# Substitutions in a nanobody designed against NlpE

The target is the copper resistance protein NlpE from Capnocytophaga, possibly a single domain of it: MKKILLASVALVLASCGDKAPYEGTYEGTFPCADCDGINVNLTIGKDTYTSEEVMNELTDEDNGKVSYDAQNKVLTLTSEKENGKIQQYQVKEDGSIVFLDEGKEITGTLASYYILKKK

The starting nanobody, numbered sequentially along its chain: QVQLVESGGGLVQAEGSLRLSCLVSGDTLSKFDMGWYRQAPGKQREFVARIEIDGDTNYADSVRGRFTISKDNSKKTLYLQMGSLQPEDTAVYYCRLISYPIYWGQGTQVTVSS

This is the structural model for those sequences.
């Protein structure tokens, strides 16, 4: 095995145009206490996102900025429409993302319902 | 719409007991996990206890053995029985519904004097 370095650096530079690992469109249905569920469609770009949440046939659209903590694989979505409210997601190795409640995955009976799958 | 109303807080002497209640709208207790959280002055809100749909419970280490979470689905009420209270248990206690979106009660103050 050769050491390292120069080829890896060149490969990084040649990654121009590659998507970040979190980019994509995600969907799922979150548990809702006063409805049948909230259908979520979340499109995450490199620096911005758009989302659509459908509850009882009512559609709520949102958009904002994306920040990514690559060390912990945590996405932070900051809404431009909701006065800077944030949502966070953990990026999983299978490509799905998991909703984070105050920085932590929801545990308990309905935990699996907070997974958004990549399309 | 979901409503959570906490009650039962107050001033209590160290080593004393209190029972907190949280009245929950609808049929929510039978369908969702519920929890208690607390926030002391100058600190971040922290987990206290959780009760799952099937009745299984979980507690923070700082309260295990002293606090008991329970619920009565017919009365639509979540409870926190607090025993052996210490001054460090002084906080605003919040009832929480584990759903999307997140629902919190307005909180009830518990003050433990030495």

All structures and binding effects described here are computed, and none have been measured.

## What does E52R do in CDR2?

Predicted affinity decreases sharply. The binder's E52 only grazes target G108 and T109, yet with arginine the model cannot place the nanobody reliably. Such light contact does not explain the result, though the longer side chain or reversed charge may be a poor fit.

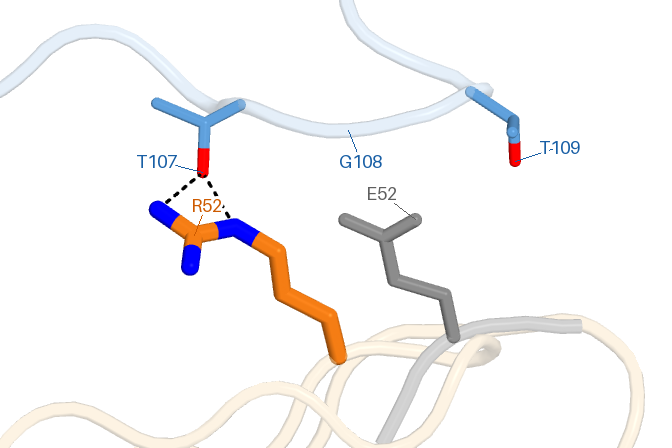
E52R near target T107, G108 and T109, with the old side chain gray, the new one orange and target residues blue. The close-ups each come from a single predicted structure, whose polar contacts are dashed; the discussion ignores those that don't recur across predictions.

## How does S99W+Y100F fare in CDR3?

The calculation disfavors this pair. In the parent, binder Y100 lies against target F30, I38, E53 and F99, with hydrogen bonds to E53, Q87 and the P31 backbone. In the candidate the pose shifts, and F100 sits on target P31, C32, A33 and L110, largely displacing binder F32.

The binder's W99 gains a backbone hydrogen bond to target Y114, which serine only brushed. The new contacts apparently do not make up for the old arrangement.

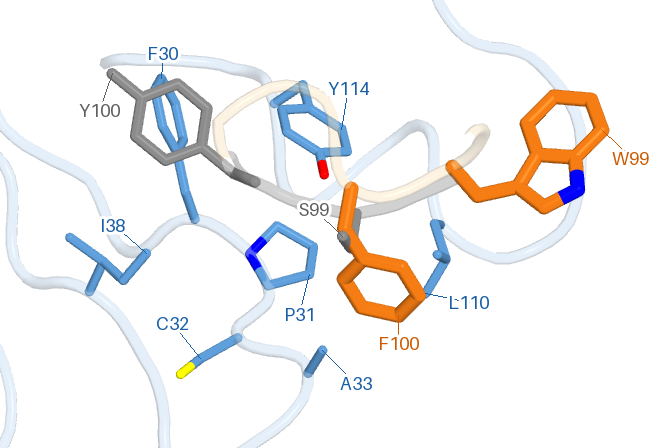
S99W+Y100F among target F30, P31, I38, L110 and Y114.

## What comes of D56S+S99T?

This candidate is less likely to bind, by the model. Position 56 in CDR2 has no lasting target contact with either residue. The binder's T99 adds a hydrogen bond to the target's P31 backbone, but binder F32 loses its packing on that proline. The trade may be a poor one, although the two substitutions cannot be separated.

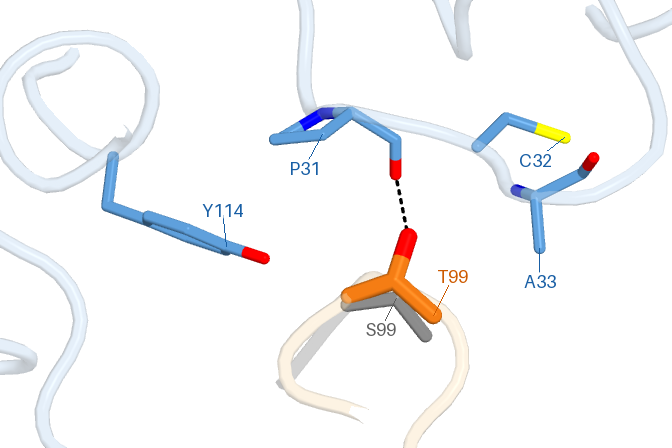
S99T beside target P31, C32, A33 and Y114.

## What happens with F32Y in CDR1?

Adding the hydroxyl is computed to be unfavorable. The binder's F32 covers a mostly nonpolar patch of target P31, C32, A33 and L110. Tyrosine keeps the last two and hydrogen bonds to the A33 backbone.

A few contacts form elsewhere, but binder D33 loses its hydrogen bonds to target T109, and framework R45 loses its salt bridge to target E102. Accommodating the hydroxyl seems to disturb the wider interface.

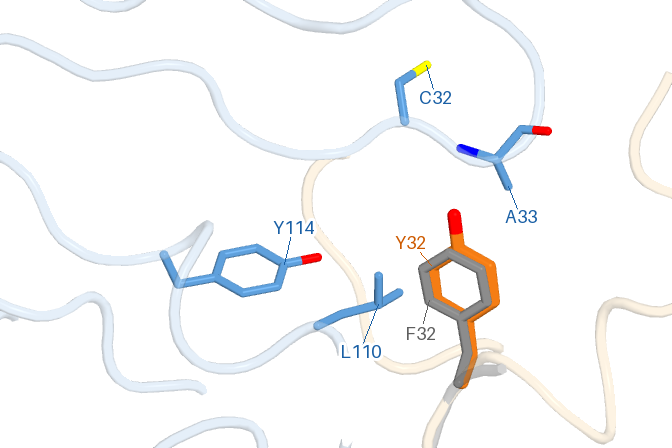
F32Y near target C32, A33, L110 and Y114, with the old binder overlaid on the new pose.

## And F32L at the same position?

Leucine is predicted to diminish binding. It reaches only target A33, and neighboring binder D33 loses its hydrogen bond to the target's T109 side chain. Leucine is hydrophobic too, so the patch probably needs the breadth of a flat ring.

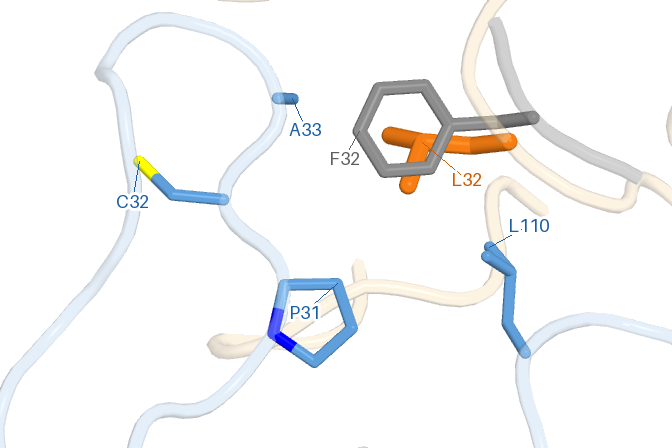
F32L against target P31, C32, A33 and L110.

## Where does L97Y+Y100Q lead?

The calculation strongly disfavors it and finds no dependable pose. The binder's L97 has only a glancing contact with target A33, whereas Y100 is extensively engaged. Glutamine can form hydrogen bonds but has no ring to lay against target F30, I38 and F99. That is a plausible cause, though the bulkier residue at 97 could also contribute.

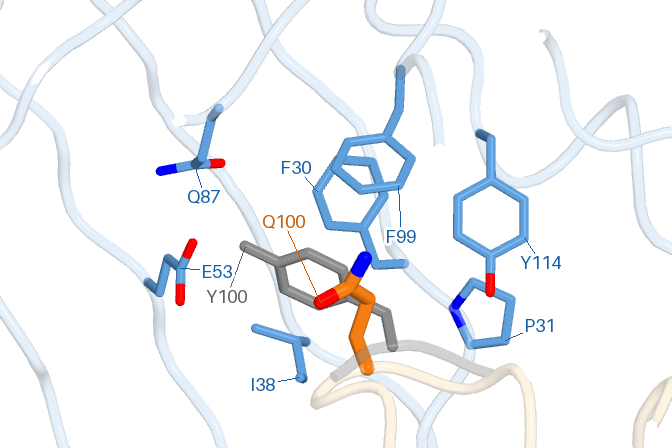
Y100Q at the site around target F30, I38, E53, Q87 and F99.

## What is the effect of F32L+D33T?

Predicted affinity decreases steeply, and the binding mode becomes uncertain. The parent's D33, in CDR1, hydrogen bonds to both the backbone and side chain of target T109. Since F32L alone was less damaging, the shorter, uncharged threonine probably compounds the loss of the ring.

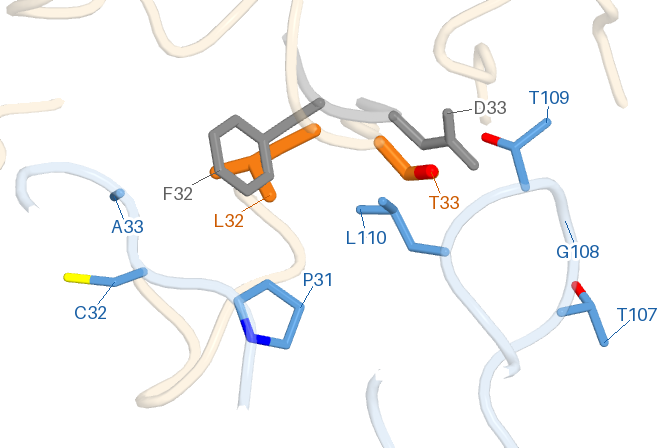
F32L+D33T near target P31, A33, T109 and L110.

## How does the model judge D33L+S99Q?

The pair is computed to be highly unfavorable, with no convincing complex. Leucine's side chain cannot make the hydrogen bonds that binder D33 makes to target T109. Glutamine also needs more room than binder S99, which sits close to target P31, A33 and Y114. Either change could be responsible.

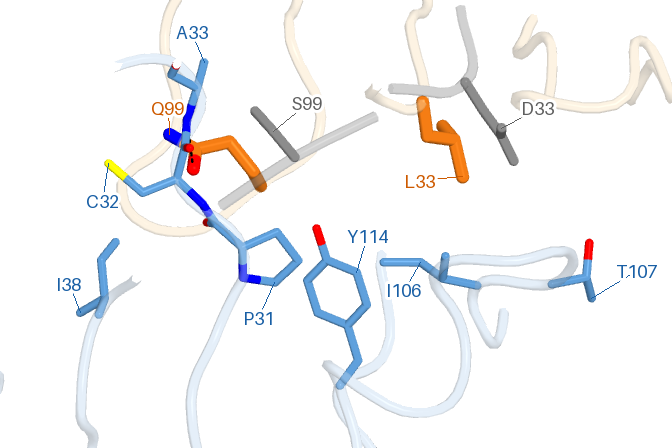
D33L+S99Q with target P31, A33, I106, T107 and Y114.

## What about D33F+S99D?

This candidate is far less likely to bind, by the model, which settles on no clear pose. Phenylalanine removes the binder's hydrogen bond acceptor beside target T109, while aspartate brings a charge near target P31 and A33. Both look like chemical mismatches, but neither is tested alone.

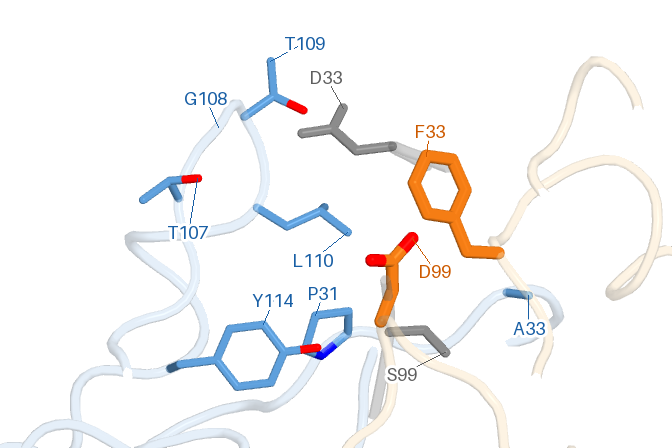
D33F+S99D near target P31, A33, T109 and Y114.

## What does R50S change in CDR2?

R50S is predicted to boost binding, and this candidate becomes the parent. The binder's R50 hydrogen bonds to target T107, while serine makes no persistent contact, so the contacts do not explain the gain. Perhaps holding a long, charged side chain in place costs more than that bond returns.

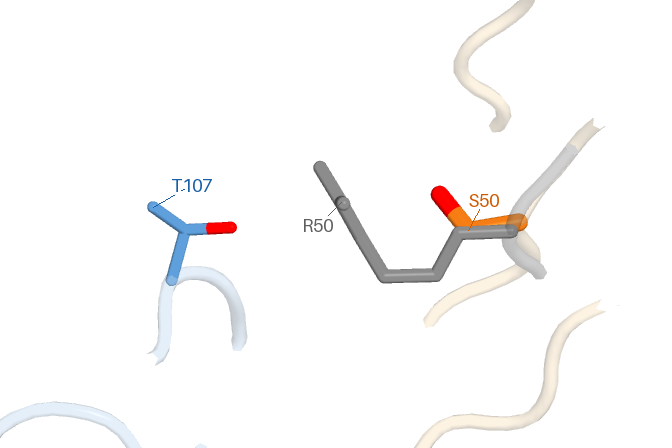
R50S beside target T107.

## How does R96G+S99Y turn out?

Predicted affinity decreases greatly relative to the R50S parent, and no pose is trustworthy. Glycine removes the salt bridge from binder R96 to target D101 and may loosen the base of CDR3. Tyrosine puts a large ring where binder S99 now rests against target A33. Their separate effects are unknown.

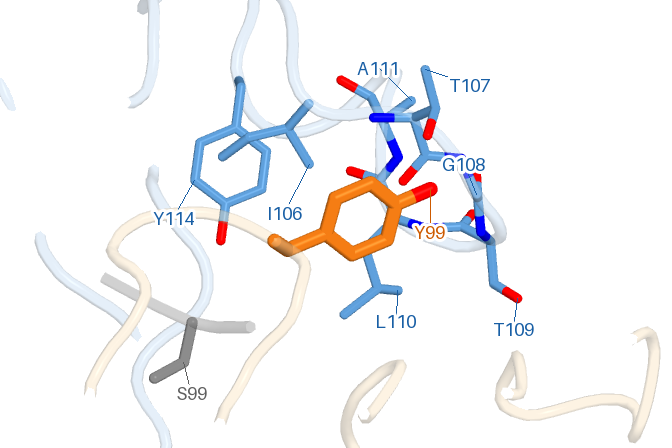
S99Y near target I106, L110 and Y114, with the variant overlaid on the parent's pose.

## What does Y100F do by itself?

Predicted affinity is essentially unchanged, and the parent stays. The binder's F100 still packs on target F30, I38 and F99, adds Y114, and keeps the backbone hydrogen bond with P31. Losing the hydrogen bonds to target E53 and Q87 costs little overall, suggesting that the ring matters more than its hydroxyl. This also points to tryptophan as the likelier problem in S99W+Y100F, though that parent was different.

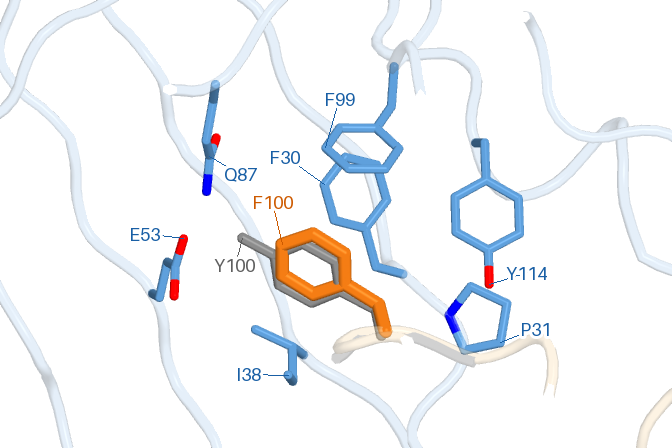
Y100F among target F30, I38, E53, Q87, F99 and Y114.

## What follows from R96K+I102L?

The calculation has no real preference, so neither CDR3 substitution is kept. Lysine preserves the salt bridge to target D101. The binder's L102 packs on D101 as isoleucine did and also reaches target F99. Both changes conserve the side chain's chemistry, which fits the neutral result.

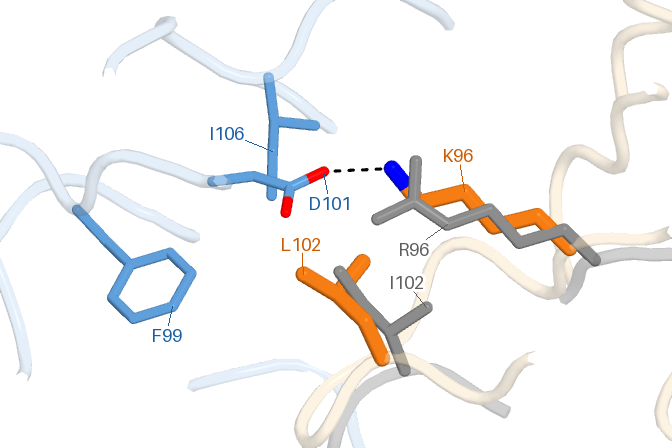
R96K+I102L near target F99, D101 and I106.

## How does Y100H+Y103E compare with the parent?

It is predicted to diminish binding severely, leaving the pose unresolved. Histidine offers a smaller, more polar ring to the hydrophobic site around target F30 and I38. At the end of CDR3, binder Y103 hydrogen bonds to target D34, and a glutamate there would face a like charge. Both could contribute.

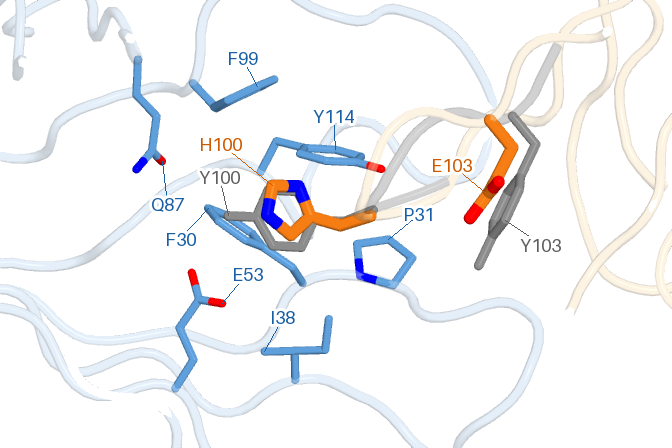
Y100H+Y103E, with target F30, I38, E53, Q87 and F99 drawn.

## What happens with F32I+D33V?

The model rates this candidate much less likely to bind and cannot dock it with confidence. Isoleucine lacks the ring that binder F32 spreads over target P31, C32, A33 and L110, and valine's side chain cannot hydrogen bond to target T109. CDR1 probably loses both of these holds together.

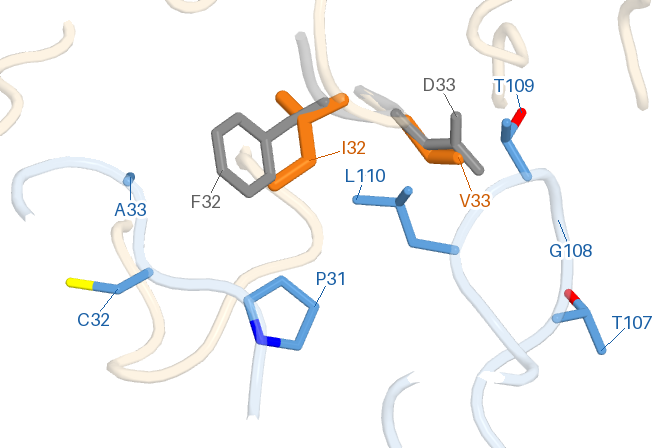
F32I+D33V near target P31, A33, T109 and L110, with the variant overlaid on the parent's pose.

## What does D33S do alone?

Serine is disfavored by the calculation. It has no stable target contact, so both hydrogen bonds from binder D33 to target T109 disappear. With only this position changed, the result suggests that polarity is not enough and that the carboxylate's reach or charge matters.

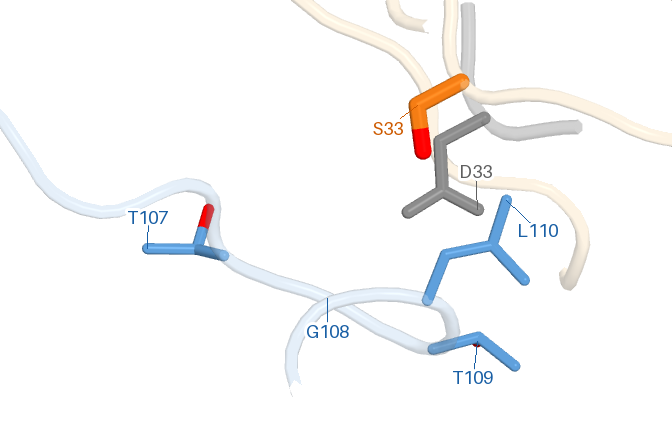
D33S beside target T107, G108, T109 and L110.

## Where does R96N+Y103L leave the design?

Predicted affinity increases, and both substitutions join R50S in the parent. The binder's N96 gives up the salt bridge to target D101. Its L103 trades the hydrogen bond to target D34 for a faint contact with A33, and framework V2 also leaves D34.

Meanwhile, binder Y100 gains packing on target P31 and Y114. CDR3 may seat its ring better without the two polar links, but neither substitution can be credited alone.

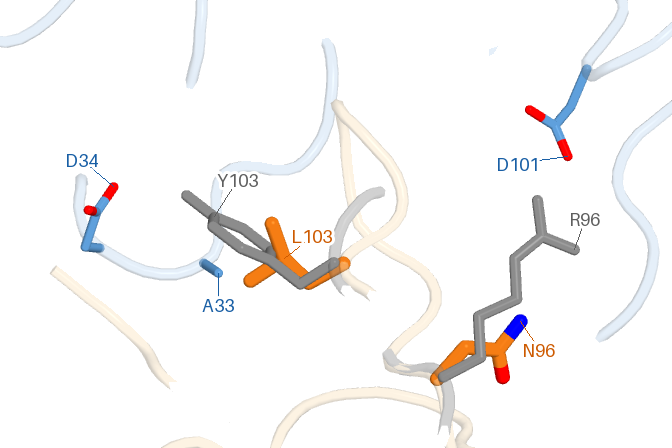
R96N+Y103L near target A33, D34 and D101.

## How does F32L fare in this parent?

Here it is computed to be strongly unfavorable. The parent's F32 packs on target C32, A33 and L110, and with leucine no reliable pose emerges. The penalty is larger than in the starting design, perhaps because a binder with fewer polar links depends more on this ring.

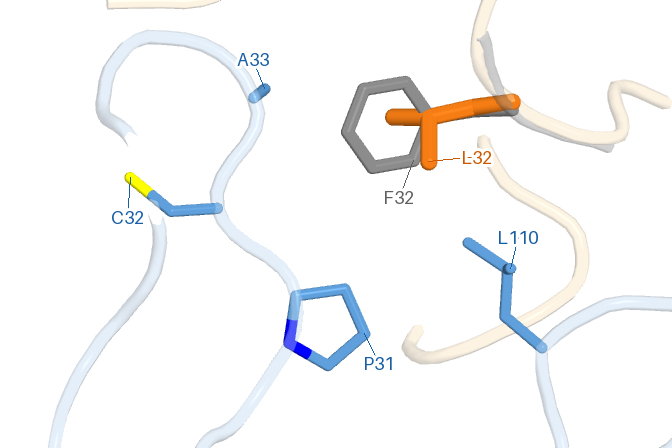
F32L near target P31, C32, A33 and L110, with the variant overlaid on the parent's pose.

## What is the result of F32I+Y100W?

The pair is predicted to diminish binding greatly, with no well-defined complex. Isoleucine removes the CDR1 ring, while tryptophan may be too large for the space binder Y100 fills among target F30, P31, I38, F99 and Y114. Given the effect of leucine at 32, F32I could account for the loss by itself, so tryptophan's role remains open.

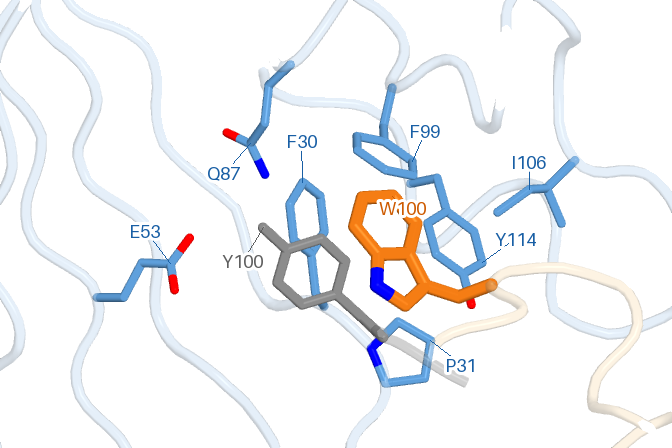
Y100W near target F30, P31, F99 and Y114, with the variant overlaid on the parent's pose.

## The design with R50S+R96N+Y103L

The best design carries these three substitutions. It has a confidently modelled interface and is far more likely to bind than the starting nanobody, by the model.

Its sequence is: QVQLVESGGGLVQAEGSLRLSCLVSGDTLSKFDMGWYRQAPGKQREFVASIEIDGDTNYADSVRGRFTISKDNSKKTLYLQMGSLQPEDTAVYYCNLISYPILWGQGTQVTVSS

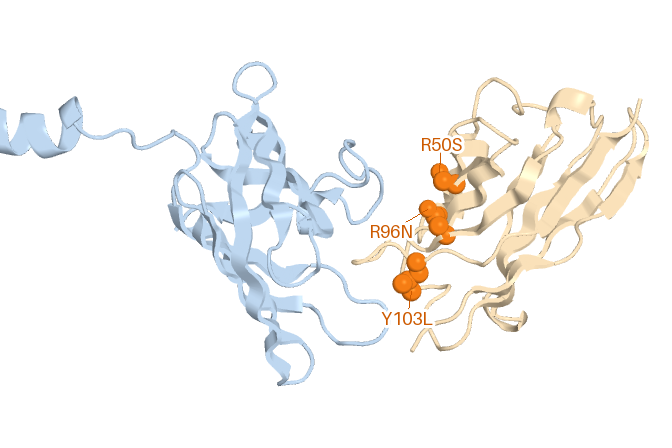
The final complex, with the target pale blue, the binder pale orange and the side chains that differ from the start as orange spheres.

## What NlpE wants from a binder

The predictions favor two aromatic anchors and an aspartate. Binder position 100 suits tyrosine or phenylalanine, with the ring against target F30, I38, F99 and Y114 and the backbone bonded to P31. Position 32 suits phenylalanine on target C32, A33 and L110, where both tyrosine and leucine do worse. Position 33 suits aspartate, which holds target T109 through two hydrogen bonds.

Around these, binder V2 packs on target A33, I53 on T109 and L110, and I102 on D101 and I106, while R45 pairs with target E102. Of these four, only I102 is varied, and leucine appears tolerated there. Serine is the safest choice at binder 99, beside target A33 and Y114, although every larger replacement comes with a second substitution.

The calculations argue against arginine at binder 52, and against giving up the ring at 32 or the carboxylate at 33. They also caution against keeping a polar contact for its own sake. Serine at 50, and asparagine at 96 together with leucine at 103, give up bonds to target T107, D101 and D34, yet predicted affinity increases at both steps.